Biochemist: The target is a MoaD/ThiS family protein from the Burkholderia cepacia complex, and the binder is a 92-residue minibinder.

Target: MLIKMPTVIFPRQLRQFTAGNAKHETKTTAFRTILDEIFALYPGLVGPVALPNGEIQPFIGIFVSGRRVSSEDMSTLSIASDAEVAIISAVAGG

Starting binder: MSEEEMKEDIEDIVEILKKMGLEAAEFAVEGGMMYLKIKPGTLEEQREQLKFNILAVEMYYKEGLISKEFYEKQMKKLKKELEEVERKIAAR

Here is the predicted structure of the unmutated complex.
């Protein structure tokens, strides 16, 4: 059986911080932990995407399966195992 | 960053969101600004779309990418729409 885990999608605007990678397959469905995974793997995203304390920058939109995740839900959200998580900056050019 | 690179970044984002089931969603490129024009869903979805667009307009103005006149017009429109959605949510 193929075990699906969520996938984080990095748009072109962020790939300078992810070593050119467009996707990251997660190890968990807990949304906050997913963010911790990508910031540990790609420290360069801290700043462009998040503050050092882990809070998401106000100009960042995070979309899970086509719905924008509110800042209030981020710490408690568990997402579907086949979900796609897109991290989008509202400001072009990073 | 060149206008060509900005357009490519916007087109990439539009394609990503479209694949996620946002076929009614559009990004409008006015004055070099990117924002969502997602067609009606739940009131909560509309609220989040409007909040994102307000953030975009604020940041584009702060970075000098849109004029004061455009900023004021868009912010007035978006805040009025958000107030309407918030009122409908509260009335349920």
């Amino acid at each position: 059986m193929l075990i699906k885990m969520p996938t984080v999608i990095f748009p072109r605007q962020l790939r300078q911080f992810t070593a050119g990678n467009a996707k990251h397959e997660t190890k968990t469905t807990a949304f906050r932990t997913i963010l911790d995974e990508i910031f540990a793997l790609y420290p360069g995203l801290v700043g462009p995407v998040a503050l050092p304390n882990g809070e998401i920058q106000p100009f960042i939109g995070i979309f899970v399966s086509g719905r924008r995740v509110s800042s209030e839900d981020m710490s408690t959200l568990s997402i579907a195992s086949d979900a796609e998580v897109a991290i989008i900056s509202a400001v072009a050019g990073g | 960053m060149s206008e060509e690179e900005m357009k490519e970044d916007i087109e990439d984002i539009v394609e990503i969101l479209k694949k996620m089931g946002l076929e009614a969603a559009e990004f409008a490129v006015e004055g070099g600004m990117m924002y969502l024009k997602i067609k009606p869903g739940t009131l909560e979805e509309q609220r989040e779309q409007l909040k994102f667009n307000i953030l975009a307009v604020e940041m584009y103005y702060k970075e000098g990418l849109i004029s004061k006149e455009f900023y004021e017009k868009q912010m007035k429109k978006l805040k009025k729409e958000l107030e309407e959605v918030e009122r409908k949510i509260a009335a349920r």

How do they sit together?

Structural biologist: The binder's first helix lies against target Arg12, Gln13 and Arg15 and reaches across to Phe63. Its third helix meets target Arg67, Arg68 and the tail around Ala90 to Ala92. All structures and binding outcomes here are computed, not measured.

Biochemist: Each step alters the parent sequence, the best binder so far. What do Ile16Thr, Glu48Gln and Ala56Gly do?

Structural biologist: Predicted binding is much weaker, and the model cannot place the binder reliably. Ile16 covered target Ile9 and Pro11, Glu48 paired with target Arg68, and Ala56 grazed target Ala90. Lost hydrophobic surface, lost charge or a helix loosened by glycine could each contribute.

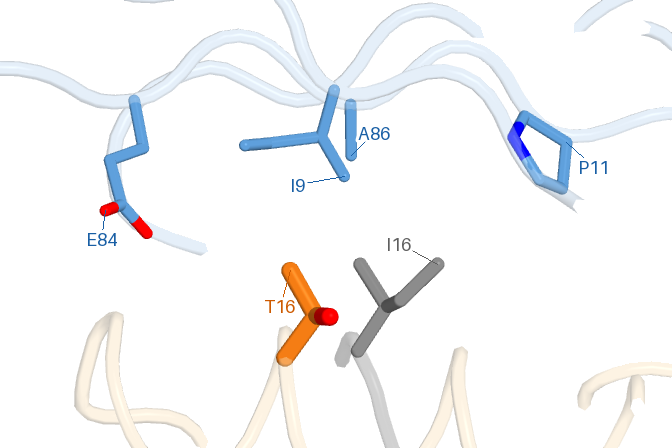
Ile16Thr near target Ile9 and Pro11, with the old side chain gray, the new one orange and target residues blue. In every panel, a dashed line is a polar contact in that particular model; only those that persist from model to model count as bonds in the text.

Biochemist: What about Met6Phe with Asp9Ser?

Structural biologist: The predicted effect is negative, with no dependable pose. Met6 rested on target Ala92, while Asp9 formed a salt bridge with target Arg12. Serine cannot supply that charge, though the bulkier phenylalanine may also matter.

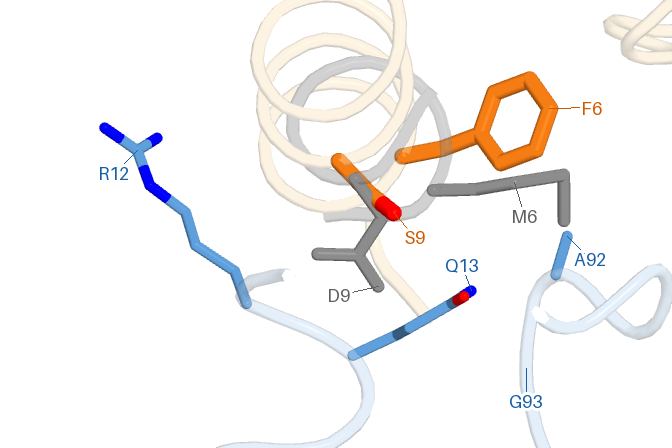
Asp9Ser and Met6Phe beside target Arg12, Gln13, Ala92 and Gly93.

Biochemist: And Ile16Leu, Glu45Pro and Tyr60Gly?

Structural biologist: These are expected to reduce affinity, and the pose is again uncertain. Leucine reshapes the side chain facing target Ile9 and Pro11. Proline removes the partner of target Arg67 and may disturb the third helix, while glycine cannot replace Tyr60's hydrogen bonds to the target's tail.

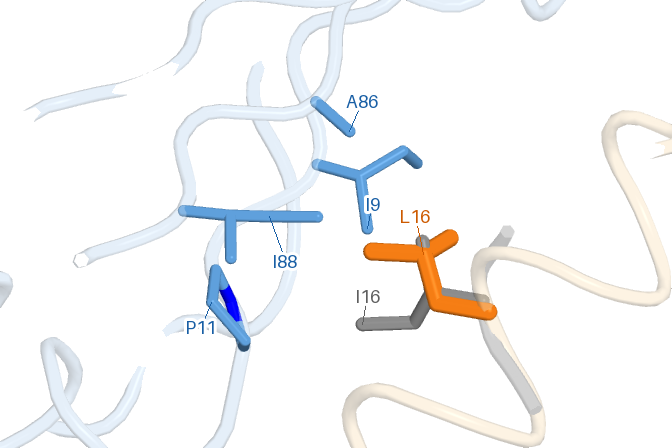
Ile16Leu among target Ile9, Pro11, Ala86 and Ile88.

Biochemist: How do Glu8Ala, Phe27Trp and Gly32Gln fare?

Structural biologist: The modelled interaction gets much stronger, and all three enter the parent sequence. The pose shifts. Phe27 had no lasting contact, but Trp27 lies against target Phe59, Ile60, Gly61, Phe63, Arg68 and Ile88. Gln32 reaches target Ala90, and Ala8 still touches target Arg12 without the old salt bridge. The broad indole ring plausibly anchors this largely hydrophobic patch, although its contribution is not isolated.

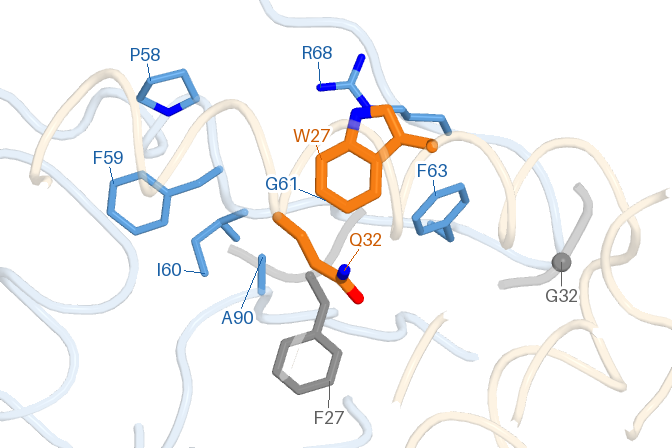
Phe27Trp and Gly32Gln near target Phe59, Phe63, Arg68 and Ala90, with the old binder laid onto the new pose.

Biochemist: What follows from Glu5Ile, Asp12Gly and Lys39Asn?

Structural biologist: They are predicted to diminish binding sharply, leaving no trustworthy pose. Glu5 and Lys39 only brushed the target. Asp12, however, hydrogen-bonded to the backbone of target Arg12 and paired with target Arg15. Glycine can do neither, making it the likeliest cause.

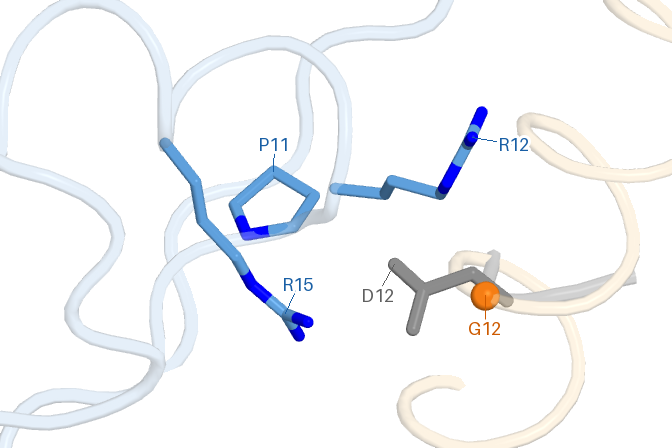
Asp12Gly beside target Pro11, Arg12 and Arg15.

Biochemist: What happens with Ile13Val and Tyr35Glu?

Structural biologist: The predicted effect is strongly negative. Val13 skims only target Ile88, where isoleucine also brushed Gln13 and Ser89. Glu35 still meets target Phe59 and Val91, but a carboxylate probably suits these nonpolar neighbours less than an aromatic ring. Binder Met1 and Gln49 also lose contacts with the target's tail.

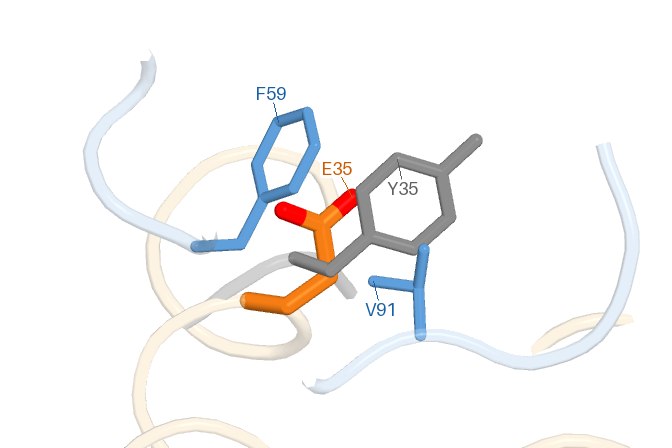
Tyr35Glu against target Phe59 and Val91.

Biochemist: And Met20Gln alone?

Structural biologist: It is expected to enhance affinity, so it is carried forward. Glutamine keeps methionine's contacts with target Phe63, Gly66 and Ala86, gives up Ile88, and adds a hydrogen bond to the Gly66 backbone. An amide of similar length seems well suited to a spot where nonpolar surface meets a loop's backbone.

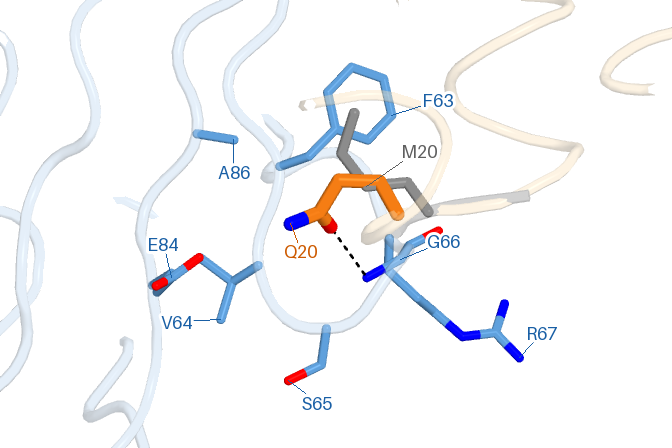
Met20Gln near target Phe63, Gly66 and Ala86.

Biochemist: What does Lys19Phe do?

Structural biologist: Predicted binding is far weaker. Lys19 formed a salt bridge with target Glu84, which phenylalanine hardly reaches, and binder Met1 slips off target Ala92. The acidic partner appears to need a positive charge opposite it.

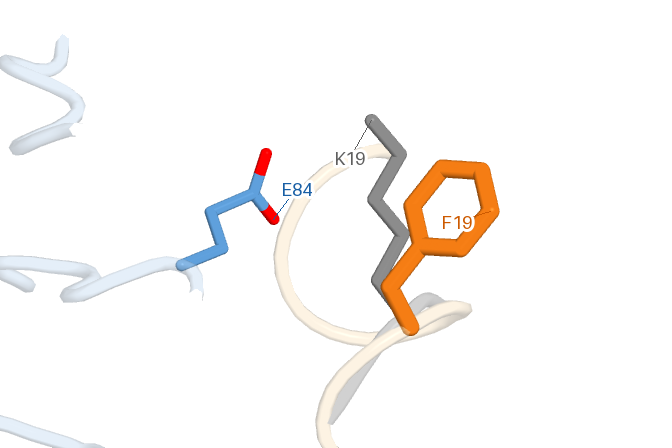
Lys19Phe beside target Glu84.

Biochemist: How about Ile13Leu with Lys19Arg?

Structural biologist: This pair is predicted to boost binding and joins the parent sequence. Leu13 settles against target Ile88, which isoleucine only grazed, and binder Leu17 gains contact there too. Arg19 preserves the salt bridge to target Glu84 while lying more closely against it. Either improved fit could be responsible.

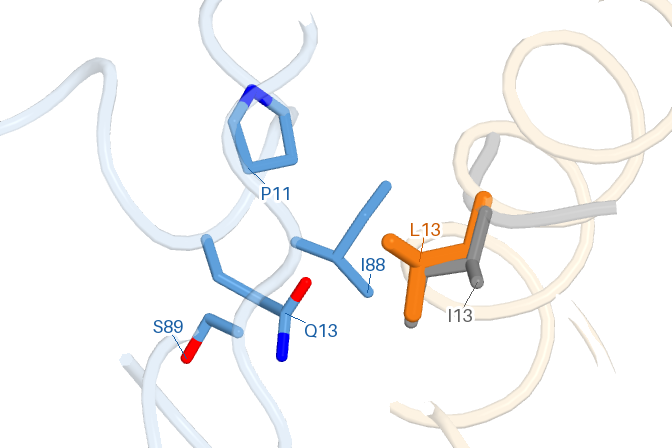
Ile13Leu among target Pro11, Gln13, Ile88 and Ser89.

Biochemist: What comes of Met1Pro and Tyr60Phe?

Structural biologist: The modelled interaction gets weaker. Met1 covered target Ala92 and Gly93, whereas the shorter proline reaches only Gly93. Position 60, now away from the interface, makes no lasting contact with either ring. Binder Leu17 also leaves target Ile88, and a new hydrogen bond from Gln20 to the target's Glu84 backbone apparently fails to compensate.

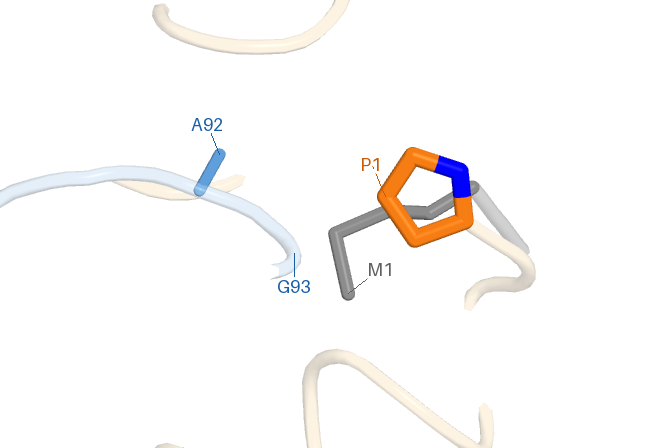
Met1Pro beside target Ala92 and Gly93.

Biochemist: And Glu83Ala?

Structural biologist: Predicted binding is essentially unchanged, so the parent sequence stays. This position lies in the binder's fourth helix, and neither side chain engages the target.

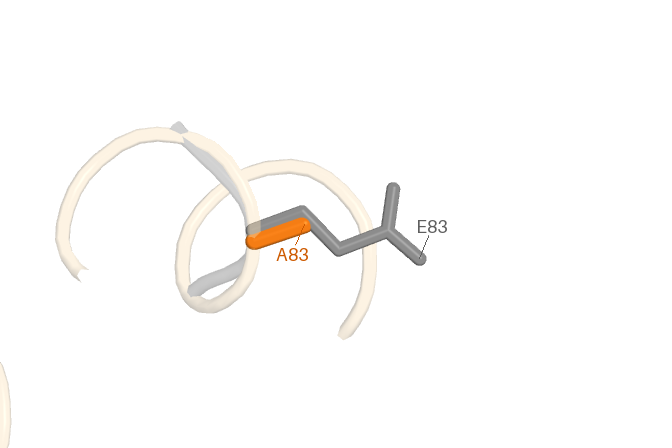
Glu83Ala, with no target residue close enough to be drawn.

Biochemist: What is the effect of Asp12Glu?

Structural biologist: It is expected to reduce affinity greatly. Glutamate retains the salt bridge to target Arg15 and still touches Arg12, but loses the hydrogen bond to the Arg12 backbone. Binder Met1 and Leu17 each lose a contact as well. The extra methylene probably misplaces the carboxylate, so charge alone seems insufficient.

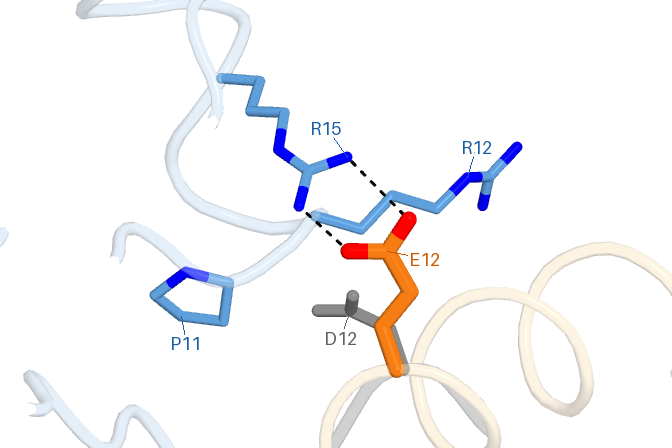
Asp12Glu beside target Pro11, Arg12 and Arg15.

Biochemist: How does Asn53Ala compare?

Structural biologist: The predicted effect is neutral, and it is not adopted. Asn53, in the third helix, only grazed target Ala90, so alanine forfeits little. Elsewhere, binder Gln49 stops resting on target Ala92, while Gln20 gains a hydrogen bond to the target's Glu84 backbone.

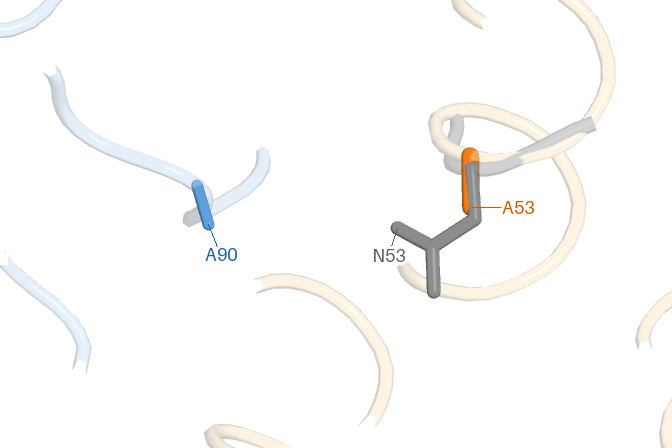
Asn53Ala near target Ala90.

Biochemist: What about Gly31Val, Leu36Ala and Val57Ala?

Structural biologist: Predicted binding is weaker. Val31 presses against target Phe59 and Ala90, which glycine merely skimmed, and the other two positions have no stable contact before or after. The contacts do not explain the decline, though the alanines might loosen the binder's own core.

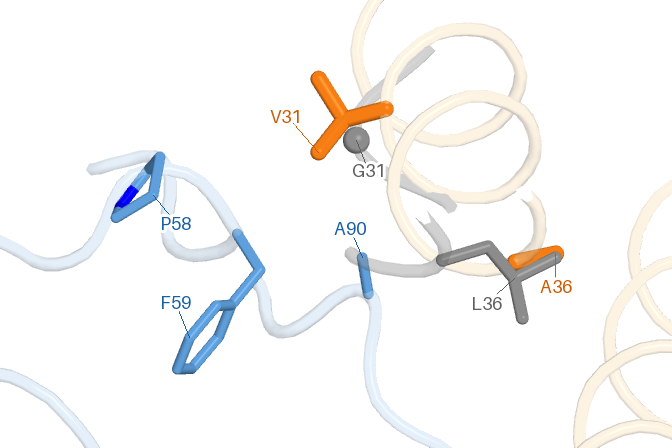
Gly31Val and Leu36Ala near target Pro58, Phe59 and Ala90.

Biochemist: And Ala28Val with Met33Arg?

Structural biologist: The modelled interaction gets far weaker, with no reliable placement. Ala28 lightly touched target Ile88 and Ala90, while Met33 made no lasting contact. A branched side chain next to Trp27 might crowd the interface, or arginine might unsettle the second helix.

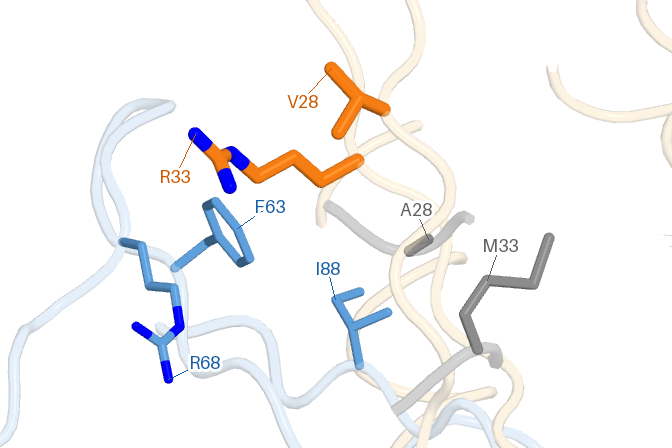
Ala28Val and Met33Arg near target Phe63, Arg68 and Ile88, with the variant laid onto the parent's pose.

Biochemist: What do Thr42Ser and Glu81Leu change?

Structural biologist: Expected affinity stays about the same, and neither is kept. Position 42, in a binder loop, and position 81, in the fourth helix, remain clear of the target.

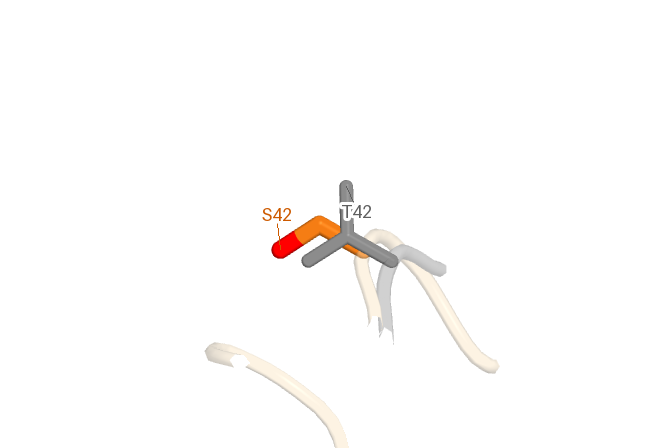
Thr42Ser, with no target residue near enough to be shown.

Biochemist: How do Glu30Leu, Gly31Val and Lys39Ile turn out?

Structural biologist: They are predicted to diminish binding. Position 30 stays out of contact, Val31 again meets target Phe59 and Ala90, and Ile39 leans on Phe59, which lysine only brushed. Added contact does not account for a loss. Both variants with Val31 fall behind, hinting at crowding, but neither isolates it.

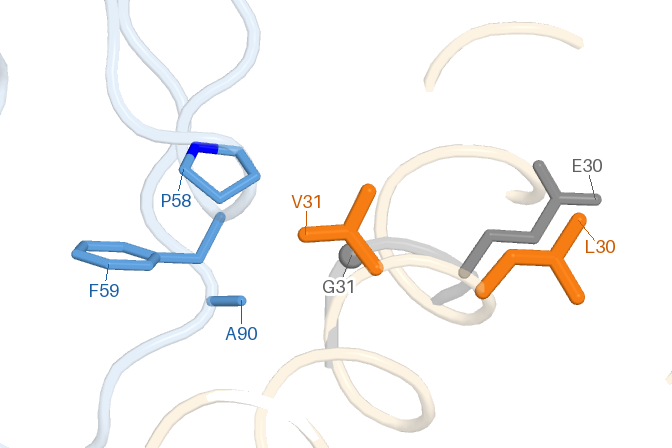
Gly31Val and Glu30Leu near target Pro58, Phe59 and Ala90.

Biochemist: What about Asp12Ser, Glu23Asp and Met34Val?

Structural biologist: The predicted effect is strongly negative. Ser12 keeps the hydrogen bond to target Arg12's backbone but loses the salt bridge to Arg15. Asp23 gives up glutamate's contacts with target Phe63 and Arg67, including another salt bridge. Val34 scarcely reaches target Pro58, where methionine rested, and binder Trp27 loses target Phe59. Several losses probably add up.

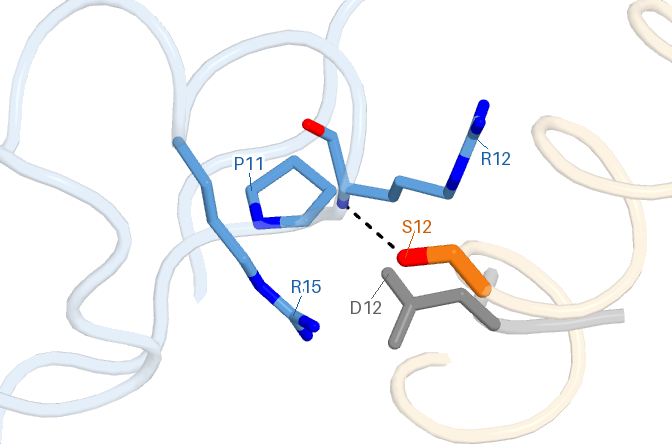
Asp12Ser beside target Pro11, Arg12 and Arg15.

Biochemist: Which design is best overall?

Structural biologist: The one carrying Glu8Ala, Ile13Leu, Lys19Arg, Met20Gln, Phe27Trp and Gly32Gln. Its predicted binding is much stronger than the starting design's, and its interface is modelled with confidence.

Final binder: MSEEEMKADIEDLVEILKRQGLEAAEWAVEGQMMYLKIKPGTLEEQREQLKFNILAVEMYYKEGLISKEFYEKQMKKLKKELEEVERKIAAR

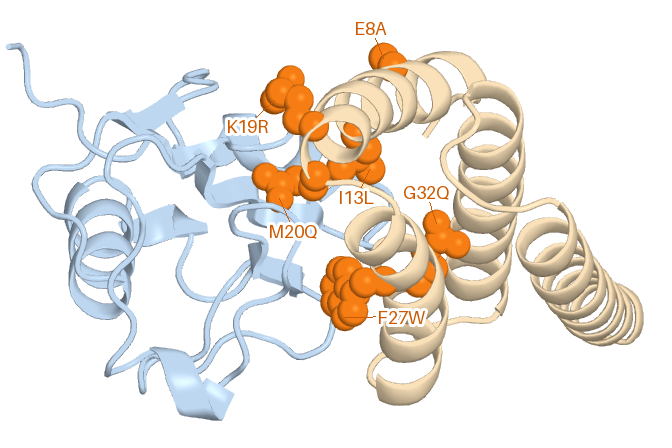
The final complex, with the target pale blue, the binder pale orange and side chains that differ from the start as orange spheres.

Biochemist: So what does this target want from a binder?

Structural biologist: The predictions favor a hydrophobic centre with precisely placed polar groups around it. Binder Trp27 spans the patch around target Phe59, Phe63 and Ile88, while Leu13, Ile16 and Leu17 gather on Ile88. Binder Met34 and Tyr35 cover target Pro58, Phe59 and Val91, and Met1 and Gln49 hold the target's tail.

At the rim, they favor aspartate at binder position 12, whose length and charge serve both target Arg12's backbone and Arg15. Binder Asp9 and Glu23 pair with target Arg12 and Arg67, position 19 needs a positive charge for target Glu84, and Gln20 offers an amide to target Gly66's backbone.

They argue against lengthening Asp12 or putting an uncharged ring at position 19. Less certainly, since these came with other substitutions, they disfavor a charge at position 35, valine at 28 or 31, and shorter side chains at 23 and 34. Substitutions tried at binder positions 42, 53, 81 and 83 make little predicted difference.